The target is a HicB family protein from a Verrucomicrobiaceae bacterium: MVMKTYILIIEGDAVSGYSAYFPDVLGCVTAGDSLDEIRRLAAEALALHLEGDTAPPARSLAEILADPEVASDLDGSELYVPVAYDAEQFAAA

The starting binder is a nanobody, numbered sequentially along its chain: QVQLVESGGGLVQVGGSLRLSCVVSGSIPRVPFMGWYRQAPGKRREMVADISNRGRTMYAGSVKGRFTISRDNAKKTSYLQMNNVKPEDTGVYYCRLTSTGTYWGQGTQVTVSS

Backbone model:
């Protein structure tokens, strides 16, 4: 088993709804109406997005926050959630 | 119910520019992410650009600095400005909308002539 942990960035709130993206997995985005839902949907989106592909490098939260392209868009209201991904779970597609 | 309609595709010369539009019609409560994907013959559909309702943009490395995504929330429209196009930009461009579900347009062909 080779586990990679991707950082999910969640924005929004229970009133306006939640939106989330993985800075290290381009195009892997999701939305939800609760934190429990968006965490579940994000893990599913991640697995589907990477199915049959080489998993990209996963950076730590500290590395992500040091990246000016990511940090410049953050306003301090975000939540950060580690999401594990088993990089060896798929047979060749 | 919800439909995404792309427009602006066509033939463009290498080094030229093209602007794609995607209009969302129908009833949808919120549109947190709008994006563009593309697919060349024999290849998998790949992400090109995405933009959140707060204006955060993401780009594939192959288009960064050449393509710009934008959106008009009042018109529920996203735009992809393609500058300095290259032959490898040829393909069908699909609009994508991500809310609690994911929606795709039918696609518009972009062909870059060398």
């Amino acid at each position: 088993m080779v586990m990679k942990t991707y950082i999910l960035i969640i924005e929004g709130d229970a009133v306006s709804g939640y939106s989330a993206y993985f800075p290290d997995v381009l195009g892997c985005v999701t939305a939800g109406d609760s934190l429990d839902e968006i965490r579940r949907l994000a893990a599913e989106a991640l697995a589907l997005h990477l199915e049959g592909d080489t998993a990209p490098p996963a950076r730590s939260l500290a590395e992500i926050l040091a990246d000016p392209e990511v940090a410049s868009d953050l306003d301090g209201s975000e939540l950060y959630v580690p999401v594990a991904y088993d990089a060896e779970q798929f047979a060749a597609a | 119910q919800v439909q995404l309609v792309e427009s602006g595709g066509g033939l463009v010369q290498v080094g030229g520019s093209l602007r794609l539009s995607c209009v969302v019609s129908g009833s949808i409560p919120r549109v947190p992410f709008m994006g563009w994907y593309r697919q060349a013959p024999g290849k998998r559909r790949e992400m090109v650009a995405d933009i959140s309702n707060r204006g955060r943009t993401m780009y594939a490395g192959s288009v960064k600095g050449r393509f710009t995504i934008s959106r008009d929330n009042a018109k529920k429209t996203s735009y992809l400005q393609m500058n300095n196009v290259k032959p490898e930009d040829t393909g069908v461009y699909y609009c994508r909308l991500t809310s609690t579900g994911t929606y795709w347009g039918q696609g518009t062909q972009v062909t870059v002539s060398s």

All structures here are computed models, and every binding outcome is predicted from them rather than measured.

If the replacement Thr100 to Arg goes into the binder's CDR3, is the complex more or less stable? Less stable, by prediction. Thr100 only grazes target Ala31, whereas Arg forms salt bridges with target Asp33 and Glu37. These look favorable, so the contacts do not explain the loss. The starting binder remains the reference, meaning the best design so far, on which each variant is built and against which it is judged.

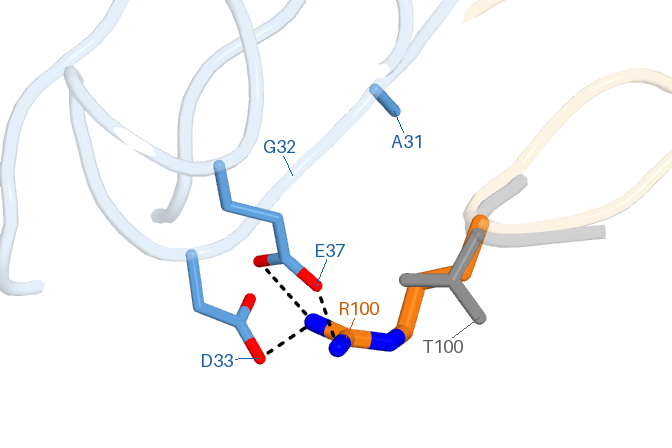
Thr100 to Arg, with the old side chain gray, the new one orange, and target Ala31, Asp33 and Glu37 blue. These views use one predicted model apiece and draw its polar contacts as dashes; some don't hold up in repeat predictions, and the text doesn't count them.

Is binding preserved, improved or reduced following Arg54 to Leu in CDR2? Reduced, the model predicts. Leu still rests against target Glu11 but cannot make arginine's salt bridges to Glu11 and Asp75. A hydrophobic side chain probably suits this acidic patch poorly, even though binder Ser52 gains a hydrogen bond to Glu11. Arg54 stays.

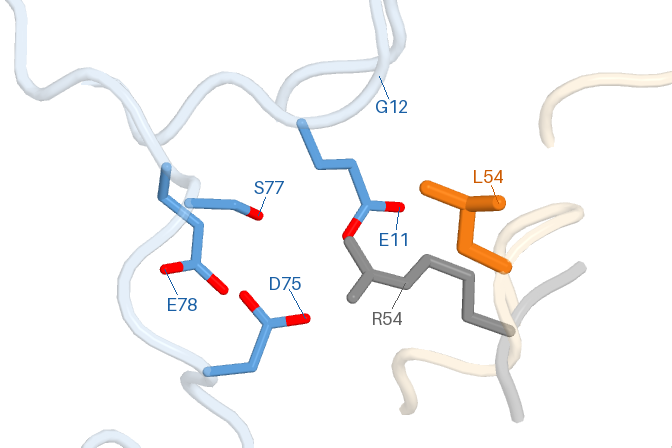
Arg54 to Leu beside target Glu11, Asp75 and Glu78.

Suppose Arg30 to Lys is introduced in CDR1. What happens to binding? It is predicted to weaken. Arg30 lies against target Gly17, hydrogen-bonds to the backbone of Tyr18 and Gly32, and pairs with Asp33. Lys trades all this for packing and a backbone hydrogen bond at target Ser16. Its single amine apparently cannot reproduce the network of arginine's broad guanidinium group, and Arg30 stays.

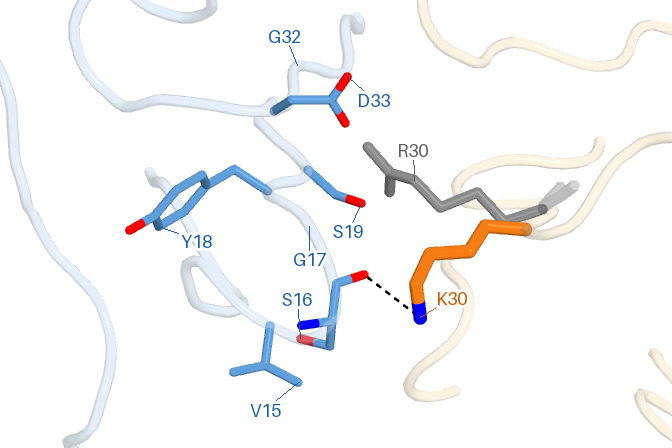
Arg30 to Lys near target Ser16, Gly17, Tyr18, Gly32 and Asp33.

After Phe33 to Trp in CDR1, does binding go down? No, predicted binding goes up. Phe covers Ser19 and Val29 on the target's strands. Trp keeps those contacts, extends over Ala20 and Tyr21, and hydrogen-bonds to the backbone of target Thr30. The larger ring and its NH donor plausibly account for the gain, although binder Arg30 loses its bonds to target Tyr18 and Gly32. This variant becomes the reference.

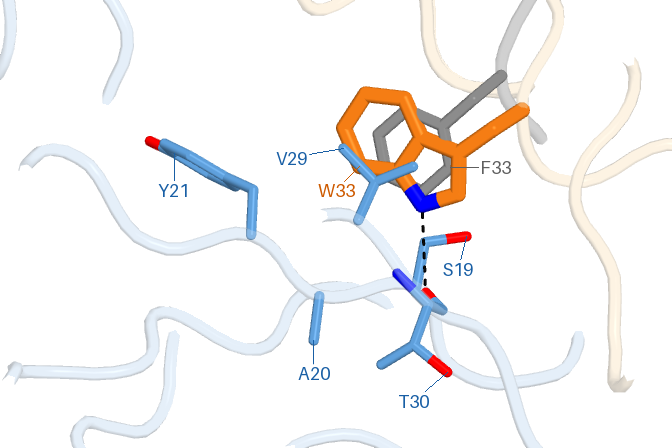
Phe33 to Trp against target Ser19, Ala20, Tyr21, Val29 and Thr30.

With Trp33 in place, what consequence would you predict for target engagement from Thr100 to Arg? Essentially no change is expected. Thr100 now leans on Leu41 in a target helix, and Arg exchanges that contact for salt bridges with target Asp33 and Glu37. The trade seems even, perhaps because charged groups must shed water to pair. The reference keeps Thr100.

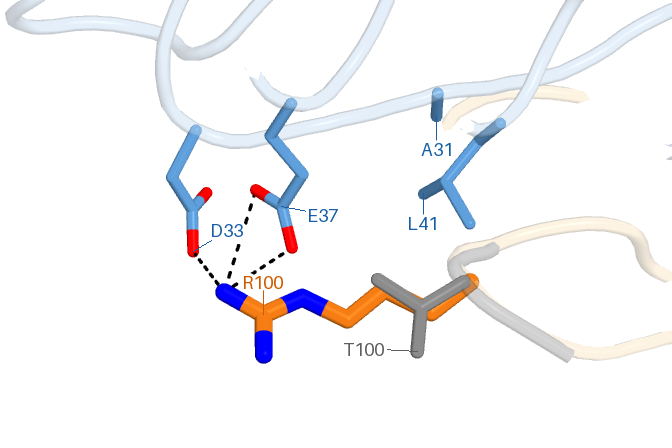
Thr100 to Arg near target Asp33, Glu37 and Leu41.

If Trp33 to Tyr and, in CDR2, Ser52 to Ala go in together, is the complex more or less stable? Far less stable in the model. Tyr hydrogen-bonds to the target backbone at Ala20 instead of Thr30 and no longer reaches target Tyr21. Ala lacks the hydroxyl that linked Ser52 to target Glu11. Either loss could matter, and neither replacement is kept.

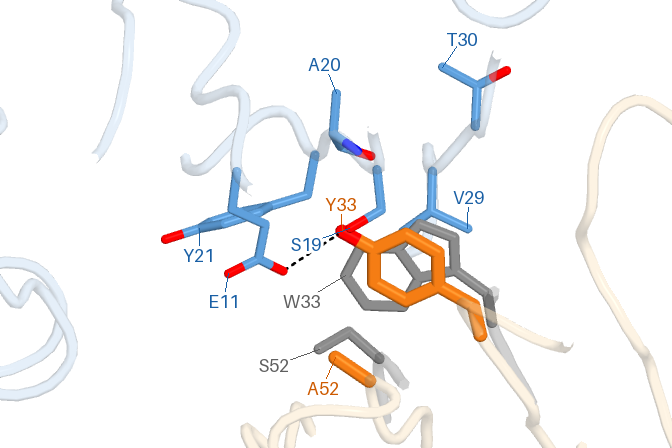
Trp33 to Tyr and Ser52 to Ala, with target Glu11, Ala20, Tyr21 and Thr30.

Is binding preserved, improved or reduced following Tyr59 to Trp in CDR2 with Arg96 to Tyr in CDR3? Predicted binding is greatly reduced. Either ring at 59 only brushes target Leu26. Tyr96 gives up arginine's hydrogen bond to the backbone of target Gly27, and binder Thr98 comes away from target Val29. The visible damage is in CDR3, but the pair cannot be separated, and both are dropped.

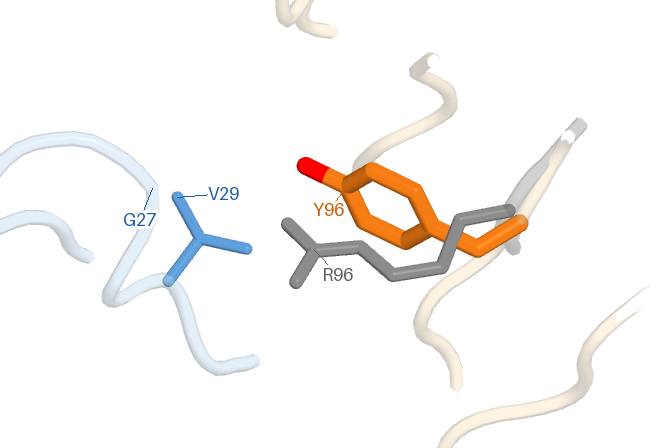
Arg96 to Tyr beside target Gly27 and Val29.

Suppose Trp33 to Met is introduced along with Arg56 to Val in CDR2. What happens to binding? It is expected to weaken. Met touches target Ser19 and Val29 but misses Ala20, Tyr21 and Thr30. Val stays against target Tyr21 and Asp73, without arginine's salt bridges to Glu11 and Glu78 or its backbone bond to Asp73. Lost surface and lost charge may both contribute. The reference stands.

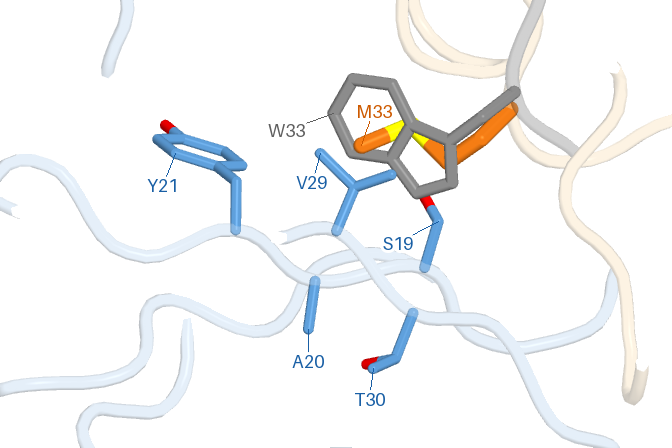
Trp33 to Met against target Ser19, Ala20, Tyr21 and Val29.

After Tyr59 to Arg, does binding go down? No, it stays level in the prediction. Tyr hardly meets the target, while Arg forms a salt bridge with Glu69 on a target helix. Elsewhere, binder Tyr37 loses its hydrogen bond to target Gly27, so gains and losses may cancel. Tyr59 is retained.

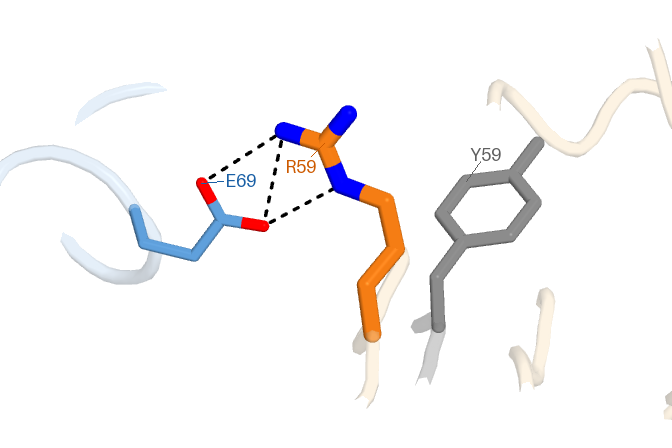
Tyr59 to Arg beside target Glu69.

What would you predict for target engagement from Asp50 to Ala in CDR2? Probably no change, according to the model. Asp50 only skims target Gly27 and Val29, and Ala makes no lasting contact. There seems to be little interaction to lose here, and the reference is unchanged.

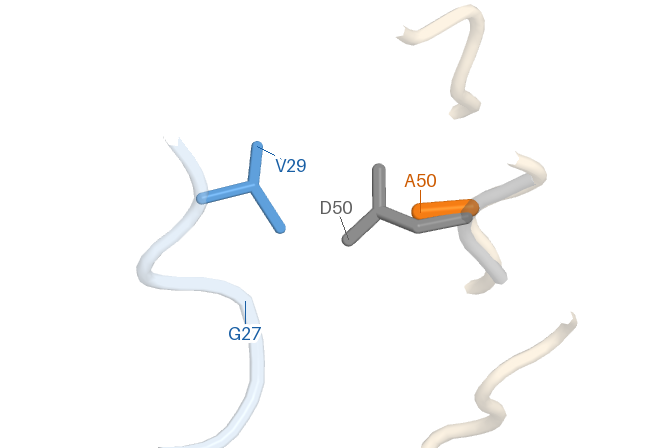
Asp50 to Ala near target Gly27 and Val29.

If Arg54 to His goes into the binder, is the complex more or less stable? About equally stable, as modelled. In this reference Arg54 lies against target Glu11 and Gly12 without its earlier salt bridges. His keeps that packing and hydrogen-bonds to Glu11, suggesting that another polar side chain can serve. It is not adopted.

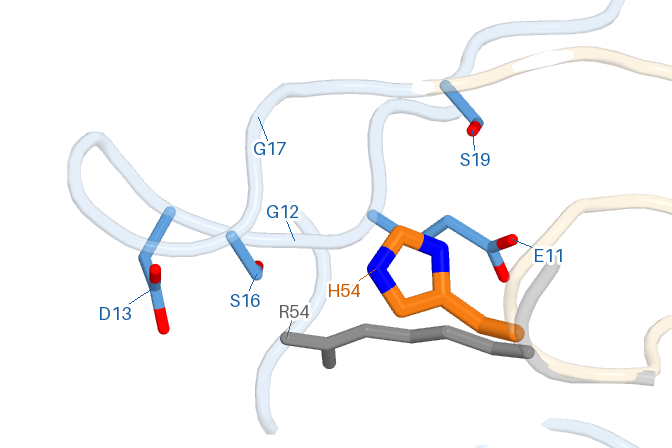
Arg54 to His beside target Glu11 and Gly12.

Is binding preserved, improved or reduced following Thr98 to Asp in CDR3? Reduced, by prediction. Both side chains sit against target Val29, so no lost contact explains it. A likely cost is placing a carboxylate beside a hydrophobic residue, where threonine can offer a methyl group. Thr98 stays.

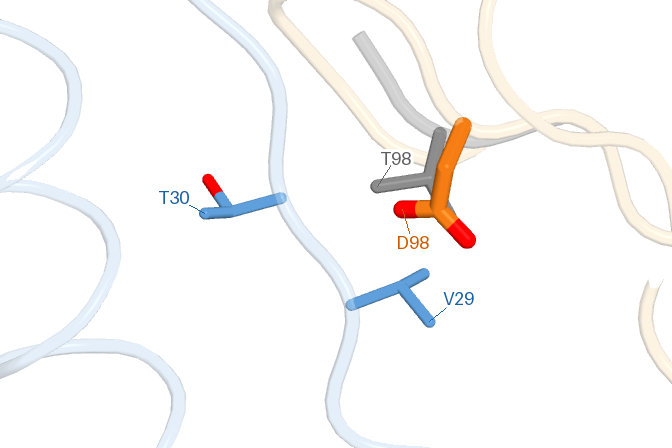
Thr98 to Asp beside target Val29 and Thr30.

Suppose Asp50 to Asn is introduced. What happens to binding? Little change is predicted. Like Asp, Asn scarcely reaches target Gly27 and Val29. New contacts elsewhere, from binder Trp33 to target Ala20 and binder Thr98 to target Thr30, bring no clear benefit. As with Ala, the charge seems dispensable, but the reference keeps Asp50.

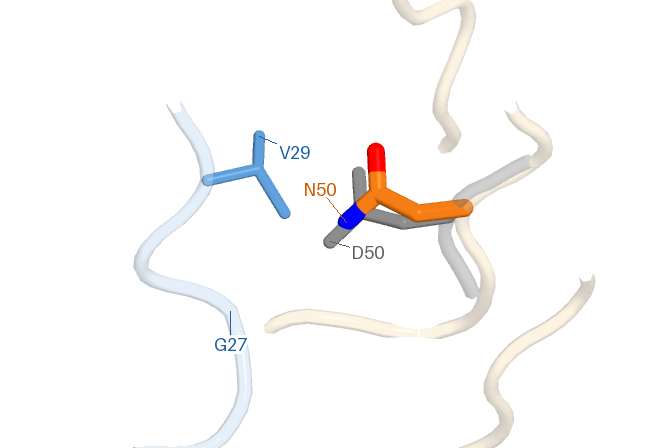
Asp50 to Asn near target Gly27 and Val29.

After Arg30 to Ser, does binding go down? No, computed binding holds steady. Arg30 bonds to the backbone of target Val15 and Ser16 and pairs with Asp33, whereas Ser has no stable contact. This contrasts with the Lys variant, but Arg30 has rearranged since Trp33 arrived, and its present contacts may be worth little. Ser is not carried forward.

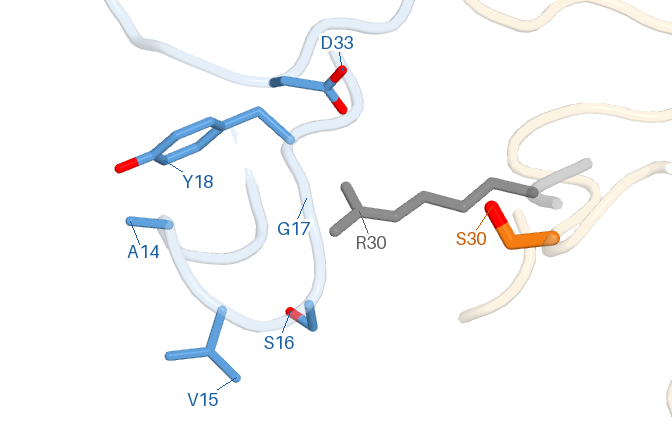
Arg30 to Ser near target Val15, Ser16 and Asp33.

What would you predict for target engagement from Arg54 to Lys together with Arg96 to Lys? No real change is expected. Lys54 still meets target Glu11, though not Gly12, and Lys96 loses the hydrogen bond to target Gly27. That bond thus seems inessential, so the earlier setback involving Tyr96 may reflect bulk, lost charge or the accompanying Trp59. Both arginines stay.

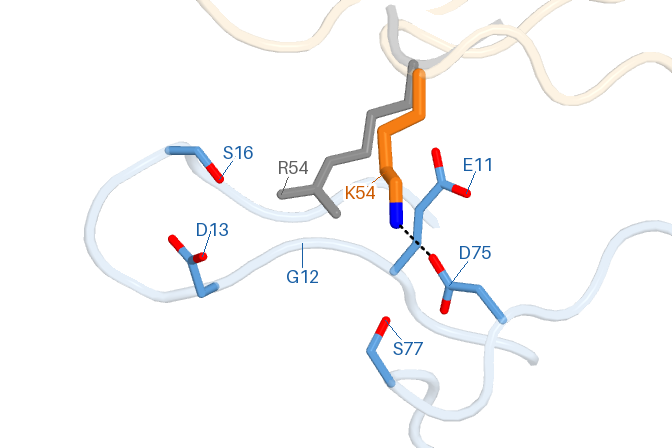
Arg54 to Lys near target Glu11, Gly12 and Asp13.

If Trp33 to Gly goes into the binder, is the complex more or less stable? Far less stable, the prediction says. Gly removes the ring that spans target Ser19, Ala20, Tyr21 and Val29 and bonds to Thr30. The model finds no reliable placement for this binder, which suggests that Trp33 anchors the interface. It stays.

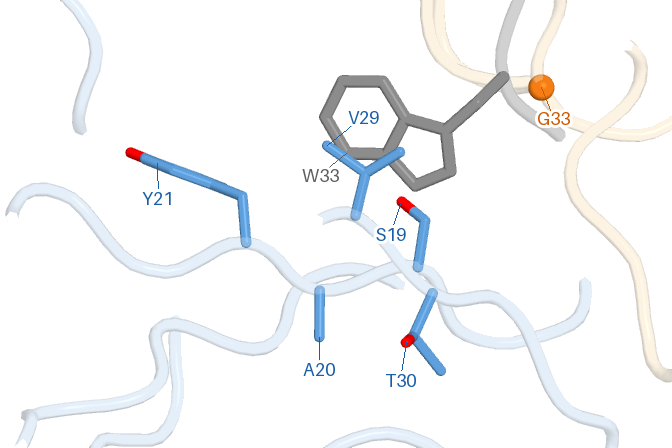
Trp33 to Gly, with target Ser19, Ala20, Tyr21, Val29 and Thr30.

Is binding preserved, improved or reduced following Arg56 to Lys? Preserved, in the model. Lys maintains the salt bridges to target Glu11 and Glu78 and the packing against Tyr21 and Asp73. It loses the backbone bond to Asp73 but reaches target Leu74. Either long, positive side chain appears to fit, and the reference stands.

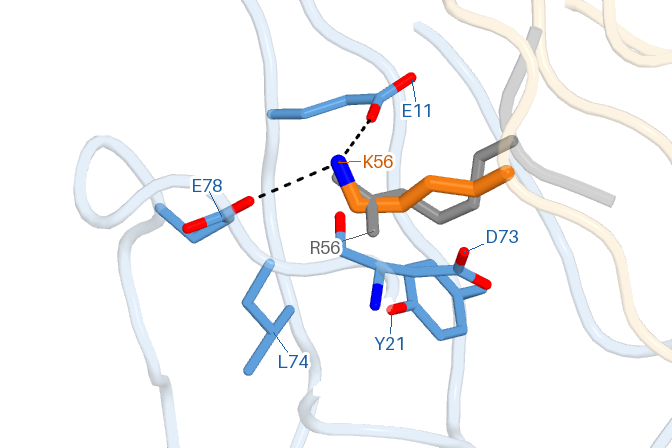
Arg56 to Lys among target Glu11, Tyr21, Asp73, Leu74 and Glu78.

Suppose Val31 to Ala in CDR1 is introduced with Thr100 to Arg. What happens to binding? It is predicted to improve. Val31 has no lasting contact, but the smaller Ala settles against target Gly17 and Tyr18, and its backbone hydrogen-bonds to target Ser19. Arg100 pairs with target Asp33 and Glu37 while keeping threonine's contact with Leu41. Since Arg100 alone makes no difference on this same reference, Ala appears necessary, by itself or in partnership, perhaps by letting CDR1 approach more closely. Both replacements enter the reference.

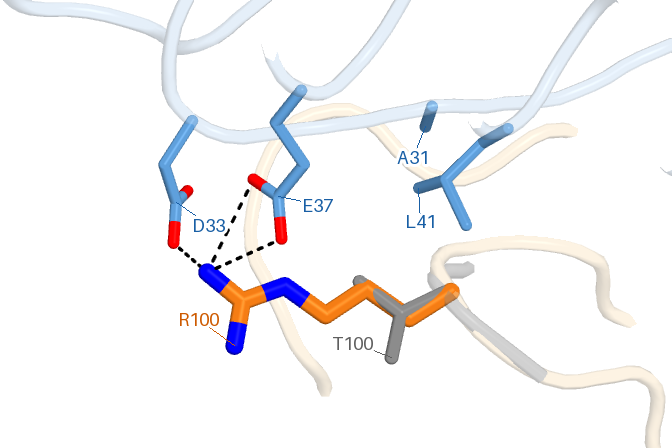
Thr100 to Arg near target Asp33, Glu37 and Leu41.

After Arg56 to Lys on this new reference, does binding go down? No, predicted binding rises. Both residues form salt bridges with target Glu11 and Glu78, but here Arg does not rest on target Tyr21. Lys restores that contact and also packs against Glu78. It gives up arginine's hydrogen bond to target Asp73, while the backbone of binder Thr57 gains a bond to that residue. A closer fit may explain why a previously neutral replacement now helps, and Lys56 is kept.

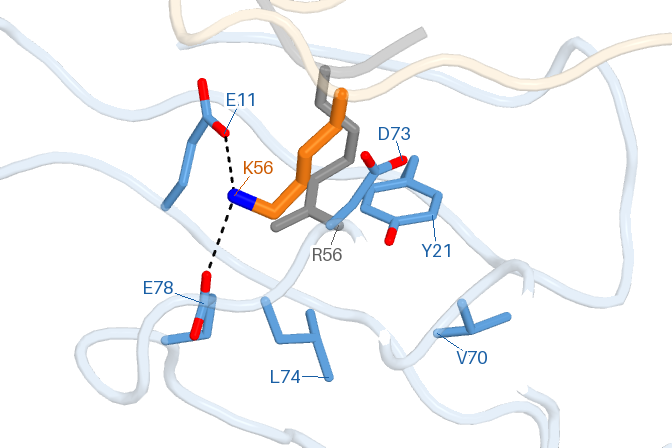
Arg56 to Lys among target Glu11, Tyr21, Asp73 and Glu78.

The best design overall carries Val31 to Ala, Phe33 to Trp, Arg56 to Lys and Thr100 to Arg. Its interface is modelled with confidence, and it is predicted to bind far better than the starting nanobody.

Its sequence is: QVQLVESGGGLVQVGGSLRLSCVVSGSIPRAPWMGWYRQAPGKRREMVADISNRGKTMYAGSVKGRFTISRDNAKKTSYLQMNNVKPEDTGVYYCRLTSRGTYWGQGTQVTVSS

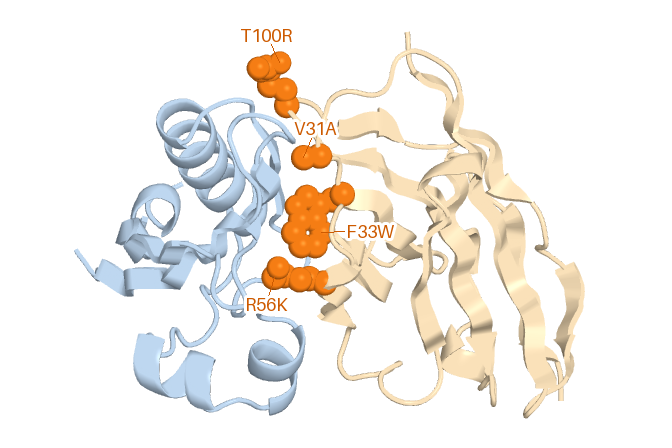
The final complex, with the target pale blue, the binder pale orange and the replaced side chains as orange spheres.

Against this target, the predictions favor above all Trp at binder position 33, where a broad ring covers target Ser19, Ala20, Tyr21 and Val29 and hydrogen-bonds to the strand backbone. Around it, they favor a long positive side chain at 56, best Lys in the final setting, between target Glu11 and Glu78. They also favor a small Ala at 31 combined with Arg at 100, which faces target Asp33 and Glu37. Position 54 accepts Arg, His or Lys, and 96 accepts Arg or Lys. With Trp33 present, positions 30, 50 and 59 show some freedom.

The predictions argue against shrinking residue 33, putting Leu at 54 beside the target's acids, or putting Asp at 98 against target Val29. They also disfavor Trp59 combined with Tyr96, and Lys30 in the starting binder. An added salt bridge is not enough to raise predicted binding here, and every improvement comes with added packing against the target's strands.